# Editing a nanobody against a Vibrio cold shock domain protein

The target is a cold shock domain-containing protein from Vibrio, possibly just one domain of it: MLGLKAKVTWFNSEKKFGFAVPDVVPIDVLIDLSSINLANMELALGQRIYIEIETPDDGGFRATAVIPL

The binder is a 126-residue nanobody, numbered sequentially along its chain, which starts as: EVQLVESGGGLVQPGGSLRLSCAASGRTDSILIMAWFRQAPGQEREFVAGILILLGLTLYADSVRGRFTNSRDNSKNTLYLQMNSLRAEDTAVYYCAAQLAGGRAYFNREKYYDYWGQGTLVTVSS

Structure prediction before any mutation:
Amino acid sequence: MLGLKAKVTWFNSEKKFGFAVPDVVPIDVLIDLSSINLANMELALGQRIYIEIETPDDGGFRATAVIPL
Amino acid sequence: EVQLVESGGGLVQPGGSLRLSCAASGRTDSILIMAWFRQAPGQEREFVAGILILLGLTLYADSVRGRFTNSRDNSKNTLYLQMNSLRAEDTAVYYCAAQLAGGRAYFNREKYYDYWGQGTLVTVSS
């Protein structure tokens, strides 16, 4: 299993970014679909997804992969 | 309530090594992130290293990357900071900090940390 199950908590479909919260760790993870070459993907509030996470130098958490469930 | 106690500070020569410990007690099951910050005299407190407990994700400040290593002993709720190749600019009081679960989280933003230790002094000097 390469990803974490998460739920989309906010998504802006015009700008293709939002946040999701993993089931196993209660943190906000930034989903920036344009930055990971998924700009044609649509996500919805409450949608279940798989994500992989990194921590960029700014100290936050962002997805490096998103797979809709 | 969480309590954090640092230990392991001391005087060391440049190029030397030290290992700091941070023992956590109390409601440790709700800790999301543990980190080290440091403060040199006359300076703002700065982030050194952090770990997201459940996933093992780590971040290091650029100034210590490759020289310092965070690790944990889960059986003792203890965070370690192995400091190698120490330099005079590493002289500071080192603080352990814990960020509890909930919402937005950042490794390197001290306002997101809920509990802090008393600090342990590291002096790197000839």

The site combines greasy strand residues (target L4, F19 and I53) with two loop stretches, target V24 to D28 and T55 to F61. Binder I33, L52, L57, A105 and F107 all begin against target F61, while binder R65 and R104 form salt bridges with target D57 and D28.

Every structure and binding change here is a model's prediction, not a measurement. Each mutant is built on and compared with the reference, the best design so far.

## A to P at position 101, F to L at position 107

Predicted binding is improved, and this CDR3 mutant becomes the reference. Binder P101 rests on target P26, which alanine only grazed. The smaller L107 stops packing on target G59 but keeps their backbone hydrogen bond, along with its contacts to target T55 and F61.

Binder L32, L52 and L54 gain contacts with target P26, I27 and V24, while binder G103 loses a backbone bond to target D28. The added nonpolar contact may explain the gain, though neither edit can claim it alone.

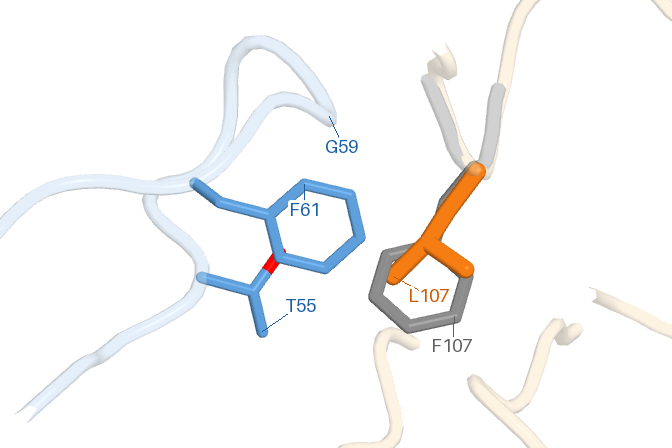
F to L at position 107 beside target T55, G59 and F61, with the old side chain gray, the new one orange and the target blue. Each close-up shows one of several predicted models, with close polar atoms joined by dashes; the discussion ignores those that don't recur across predictions.

## K to S at position 111

Predicted binding is essentially unchanged, so the reference keeps its lysine. Neither side chain makes steady contact with the target from this CDR3 position.

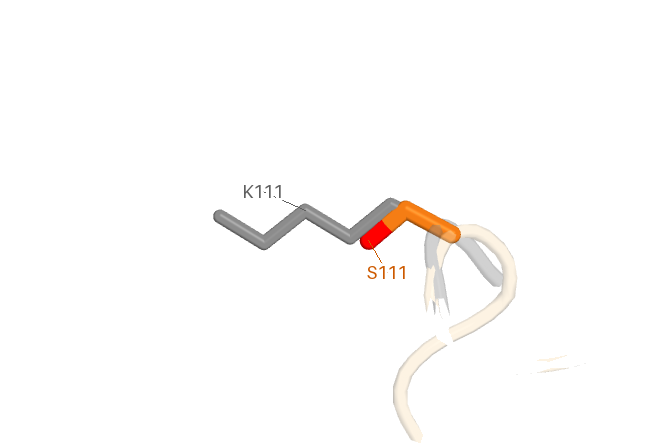
K to S at position 111, with no target residue near enough to draw.

## Y to H at position 106, N to H at position 108

This CDR3 pair is computed to be strongly unfavorable. Binder H106 still lies on target G59 and G60, and adds a hydrogen bond to the target D58 backbone. H108 leans on that same aspartate but loses asparagine's bond to the target D57 backbone. Binder L54 and P101 also release target V24 and P26, and the new contacts apparently fail to cover these losses.

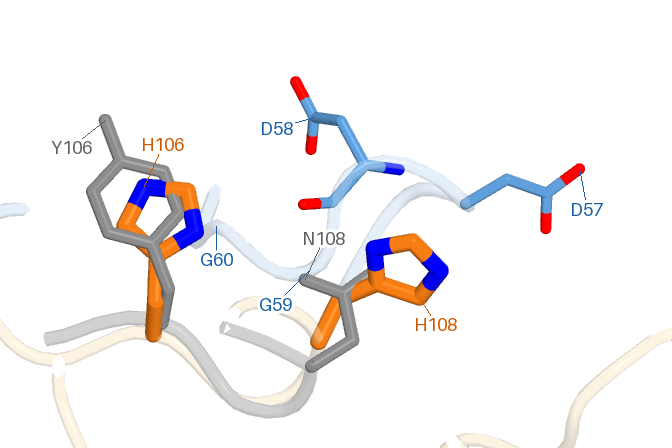
Y to H at position 106 and N to H at position 108, with target D57 to G60.

## L to S at position 59, Y to L at position 106, L to Y at position 107

Predicted binding is reduced. Binder position 59, in CDR2, stays marginal as serine. L106 reaches target G59 but no longer G60, perhaps because a branched chain covers flat glycine backbone less well than a ring. The bulkier Y107 adds packing on target G59, yet binder L57 leaves target F61 and N108 loses its bond to target D57.

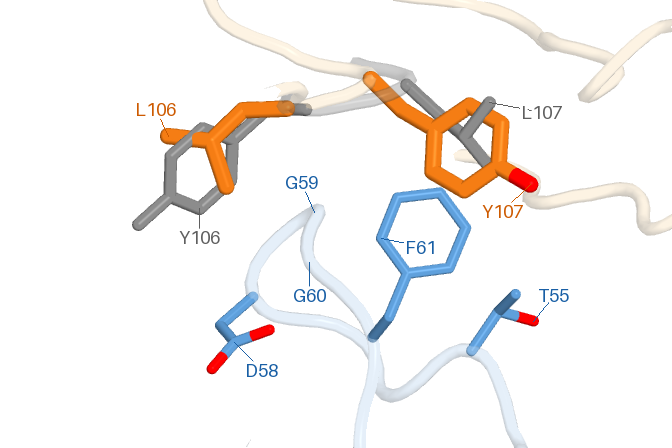
L to Y at position 107 and Y to L at position 106, with target T55 and D58 to F61.

## G to D at position 103, Y to F at position 106

Predicted binding stays about level, and neither edit is kept. Binder D103 only brushes target D28, as glycine did. F106 covers target G59 and G60 just like tyrosine, suggesting that the ring matters more than its hydroxyl.

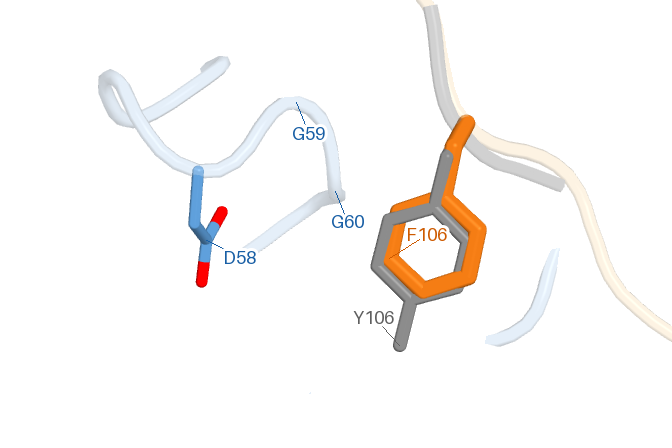
Y to F at position 106, with target D58, G59 and G60.

## Y to K at position 112

This single CDR3 edit is predicted to stabilize the complex and joins the reference. Neither residue touches the target steadily, so the contacts do not explain the gain.

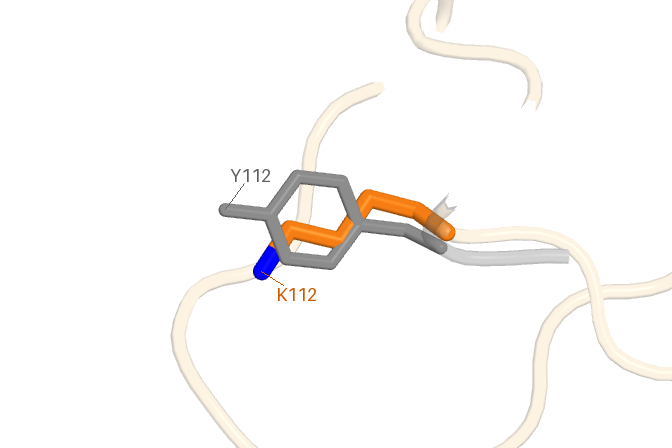
Y to K at position 112, with no target residue close enough to show.

## L to V at position 54, L to F at position 107, R to P at position 109

The combination is computed to be unfavorable. In CDR2, the shorter V54 holds target V25 but drops V24. Binder F107 regains packing on target G59, while P109 gives up arginine's faint contact with target D58 and may restrict the loop's shape. Binder I33 also comes away from target F61.

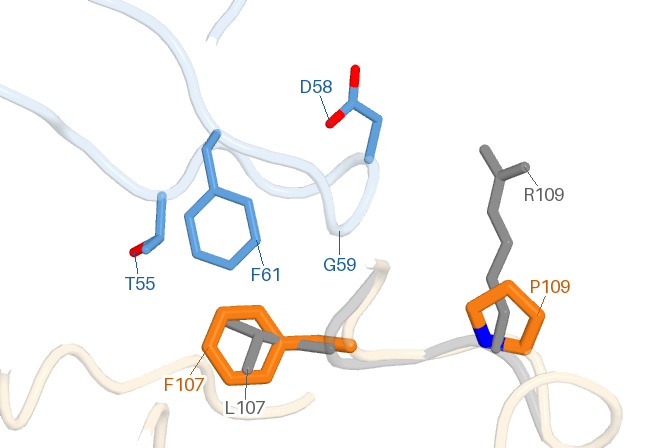
L to F at position 107 and R to P at position 109, with target T55, D58, G59 and F61.

## L to F at position 107, R to P at position 109

Predicted binding is sharply reduced. Binder F107 and P109 make the same contact changes as in the previous mutant, and I33 now stays on target F61, so the contacts do not explain the deeper drop. The two mutants differ only at position 54, suggesting that valine there softens the damage.

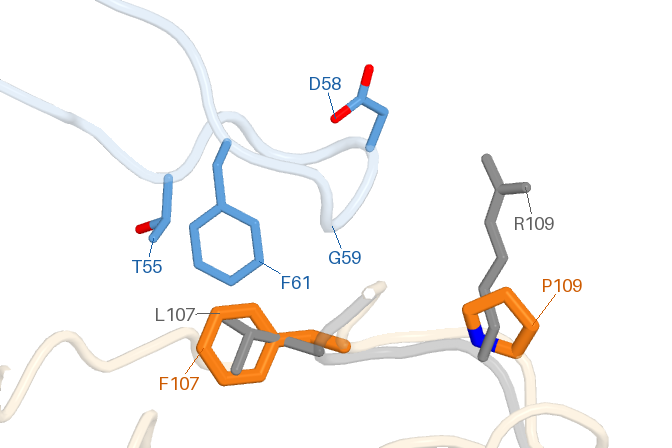
L to F at position 107 and R to P at position 109, beside target T55, D58, G59 and F61.

## I to E at position 33, L to Y at position 54, L to R at position 59

These edits are predicted to destabilize the complex severely, and the mutant finds no reliable placement on the target. In the reference, binder I33 in CDR1 meets target F61, L54 meets target V24 and V25, and L59 is peripheral. A charge beside that phenylalanine is a plausible problem, but any of the three could contribute.

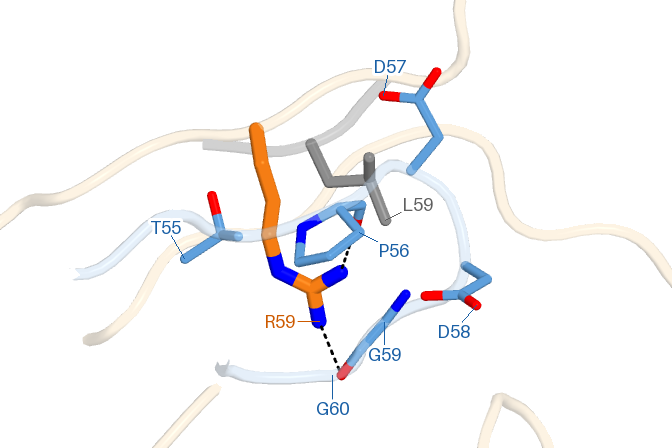
L to R at position 59, with target T55 to G60.

## I to D at position 33

On its own, this edit is computed to be strongly unfavorable. Isoleucine lies against target F61, whereas aspartate makes no steady contact. Binder L32, P101 and R104 also lose their packing on target I27, P26 and F19, despite some new CDR2 contacts. A short, charged side chain prefers water to an aromatic face, so I33 probably anchors this hydrophobic cluster.

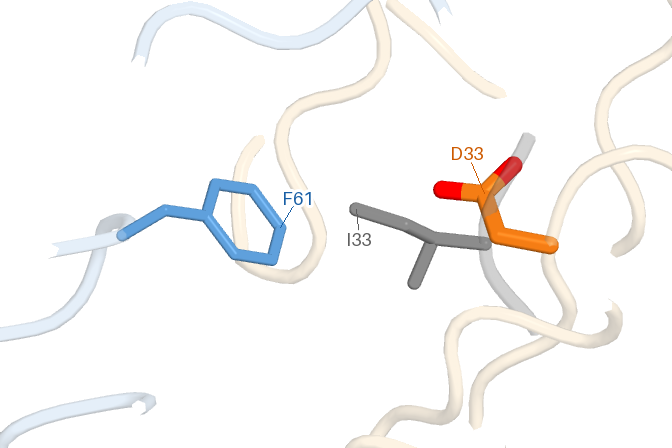
I to D at position 33, with target F61.

## I to L at position 31

Predicted binding is unchanged, and the reference stands. Although it is close to I33 in CDR1, this position has no lasting target contact with either residue.

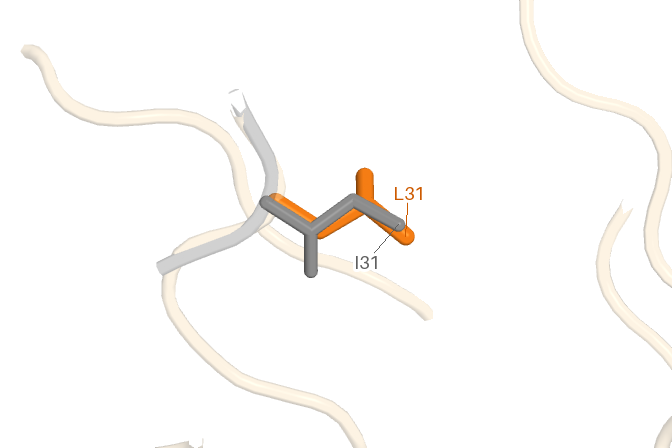
I to L at position 31, with no target residue within drawing range.

## L to M at position 32, L to I at position 57, L to Y at position 59

Predicted binding falls steeply. Binder M32 keeps target I27 but loses P26. I57, which branches closer to the backbone than leucine, abandons target I53 and F61 and merely skims T55.

Binder Y59 gains packing on target T55, D57 and G59, plus a hydrogen bond to the D57 backbone, while binder R65 and N108 lose their bonds to that aspartate. New contacts along this loop seem a poor trade for the hydrophobic ones.

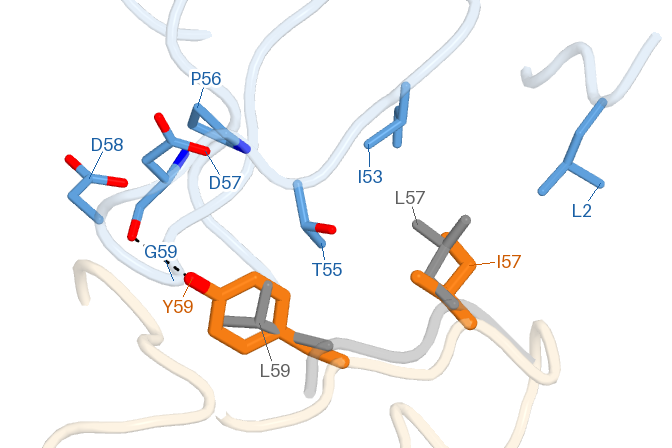
L to Y at position 59 and L to I at position 57, with target L2, I53 and T55 to G59.

## A to G at position 105, L to F at position 107

This pair is predicted to destabilize the complex greatly. Removing the methyl at binder position 105 costs a light touch on target I27, and F107 again adds packing on target G59. The contacts change too little to explain the drop; glycine may loosen CDR3, or the ring may fit less well than leucine.

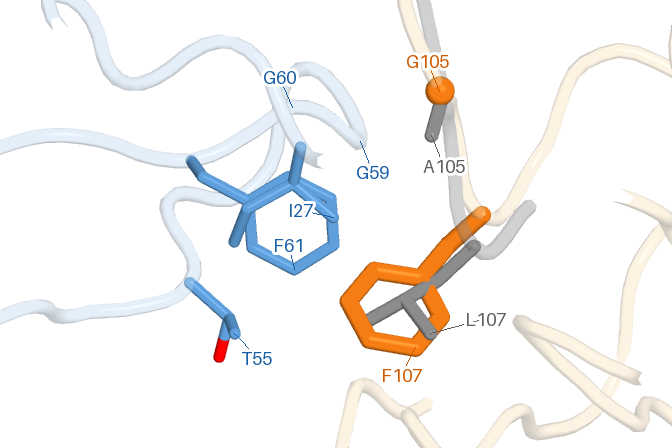
L to F at position 107 and A to G at position 105, with target I27, T55 and G59 to F61.

## L to T at position 55, R to K at position 104, L to P at position 107

The mutant is computed to be highly unfavorable, with no trustworthy binding arrangement. In the reference, binder L55 covers target L4 and V25, R104 lies on target F19, and L107 bonds to the target G59 backbone. Threonine offers less greasy surface, lysine lacks arginine's flat end, and proline has no backbone NH to donate. Any of these could be responsible.

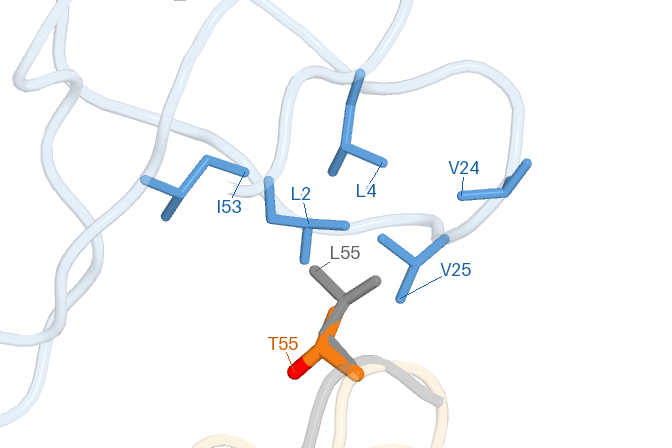
L to T at position 55, laid onto the reference pose, with target L2, L4, V24, V25 and I53.

## L to V at position 54, P to K at position 101, R to K at position 109

Predicted binding is improved, and all three edits enter the reference. Binder V54 keeps target V25 without V24, K101 gives up proline's contact with target P26, and K109 remains at the fringe of target D58. Binder L32 also releases target I27.

The gains are in the backbone: binder G103 now hydrogen-bonds to target P26 and D28, and R104 bonds to D28 too. Replacing proline may let CDR3 settle against this loop, though no edit is isolated here.

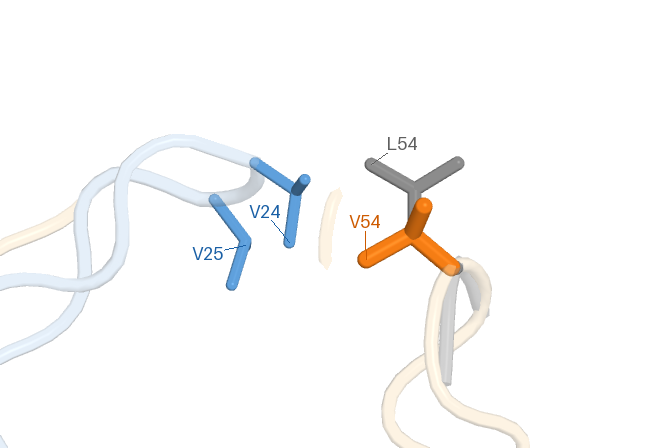
L to V at position 54, with target V24 and V25.

## L to I at position 59, Y to V at position 106, L to Q at position 107

Here predicted binding is reduced. Binder I59 gains packing on target D57, and Q107 hydrogen-bonds to target T55 while keeping G59 and F61. But V106 loses target G60, as leucine did, and binder V54 slips off target V25. The thinner nonpolar coverage may outweigh the new bond.

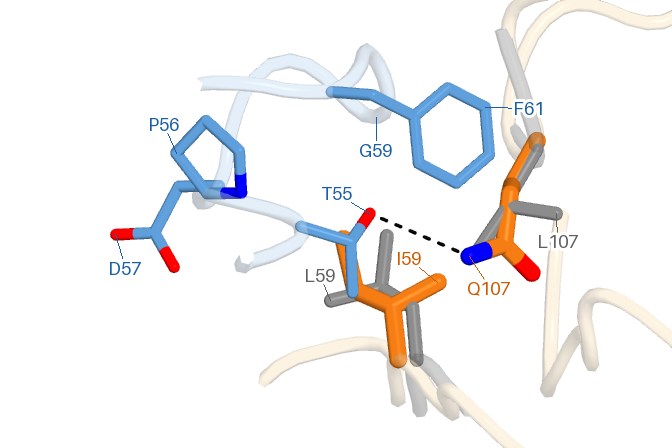
L to Q at position 107 and L to I at position 59, with target T55, P56, D57, G59 and F61.

## L to I at position 52, G to M at position 103, A to S at position 105

A large loss of binding is predicted. Binder I52 retains target I27 and F61, and S105 loses only a light touch on target I27. M103, however, forfeits both of glycine's backbone bonds to target P26 and D28, and binder V54 and L57 lose target V25 and F61. A side chain at 103 may obstruct the close backbone approach, which was absent when aspartate was tolerated there.

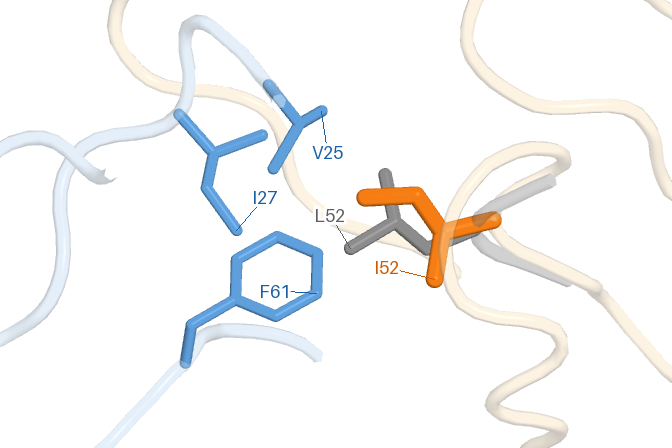
L to I at position 52, with target V25, I27 and F61.

## I to L at position 33, L to N at position 107

These edits are computed to be very unfavorable, leaving no dependable pose. Both binder positions press on target F61 in the reference. Leucine changes the shape of one contact and asparagine makes the other polar, so the cluster is probably weakened from one or both sides.

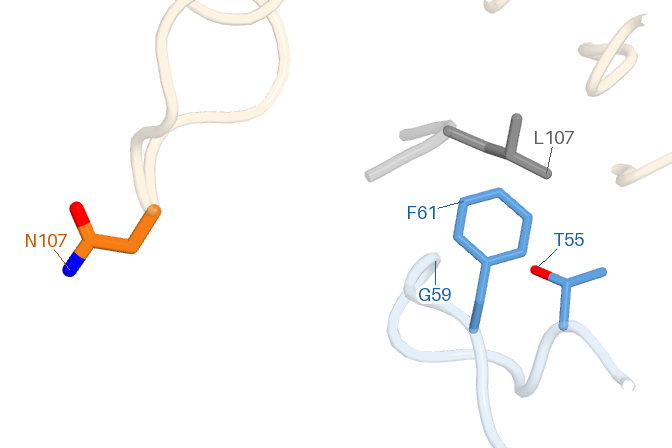
L to N at position 107, laid onto the reference pose, with target T55, G59 and F61.

## L to Y at position 55, G to A at position 103

Predicted binding is greatly reduced. Binder Y55 keeps target L4, reaches I53 and hydrogen-bonds to the target L2 backbone. A103, like methionine, loses both backbone bonds to target P26 and D28. Even a methyl may be too much there, although the larger tyrosine could also be shifting the binder.

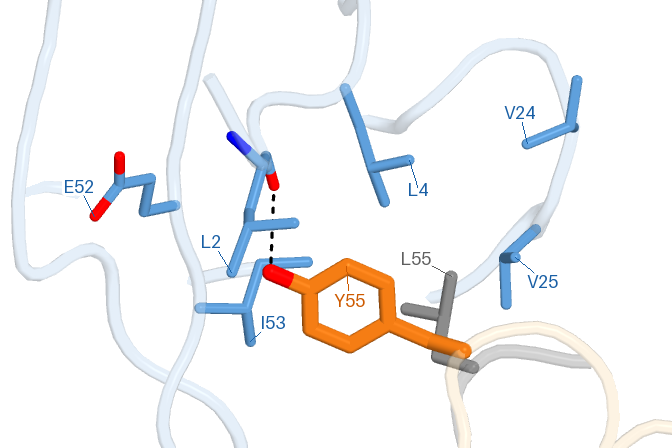
L to Y at position 55, with target L2, L4, V24, V25, E52 and I53.

## What this target wants from a binder

The best design has far better predicted binding than the start, and a confidently modelled interface. It carries V54, K101, L107, K109 and K112: EVQLVESGGGLVQPGGSLRLSCAASGRTDSILIMAWFRQAPGQEREFVAGILIVLGLTLYADSVRGRFTNSRDNSKNTLYLQMNSLRAEDTAVYYCAAQLKGGRAYLNKEKKYDYWGQGTLVTVSS

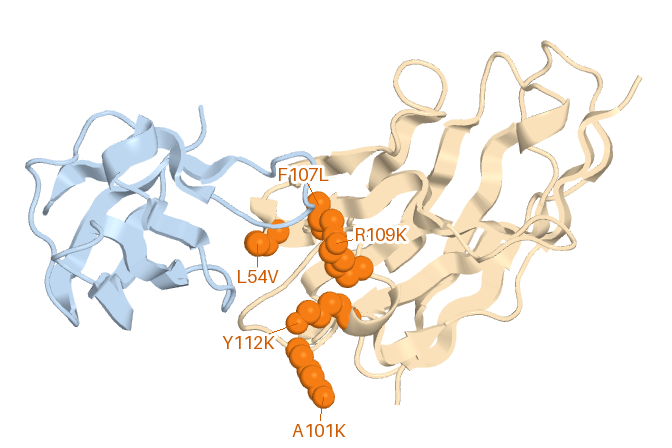
The whole final complex, with the target pale blue, the binder pale orange and the changed side chains as orange spheres.

The predictions favor a hydrophobic cluster around target F61, made of binder I33, L52, L57 and L107. Beside it, binder L32, V54 and L55 cover target P26, V25 and L4 with aliphatic side chains.

They also favor CDR3 lying close along the target's backbone. That means glycine at 103 to bond with target P26 and D28, a tyrosine or phenylalanine ring at 106 over target G59 and G60, and bonds from L107 and N108 to target G59 and D57. Binder R104 and R65 supply positive partners for target D28 and D57, with R104 also resting on F19. Lysine at 112 is favored for reasons the contacts do not reveal.

The clearest thing to avoid is an acidic residue at 33. Evidence from combined edits also argues against polar residues or proline at 107, small branched side chains at 106, and any side chain at 103 once its backbone bonds have formed.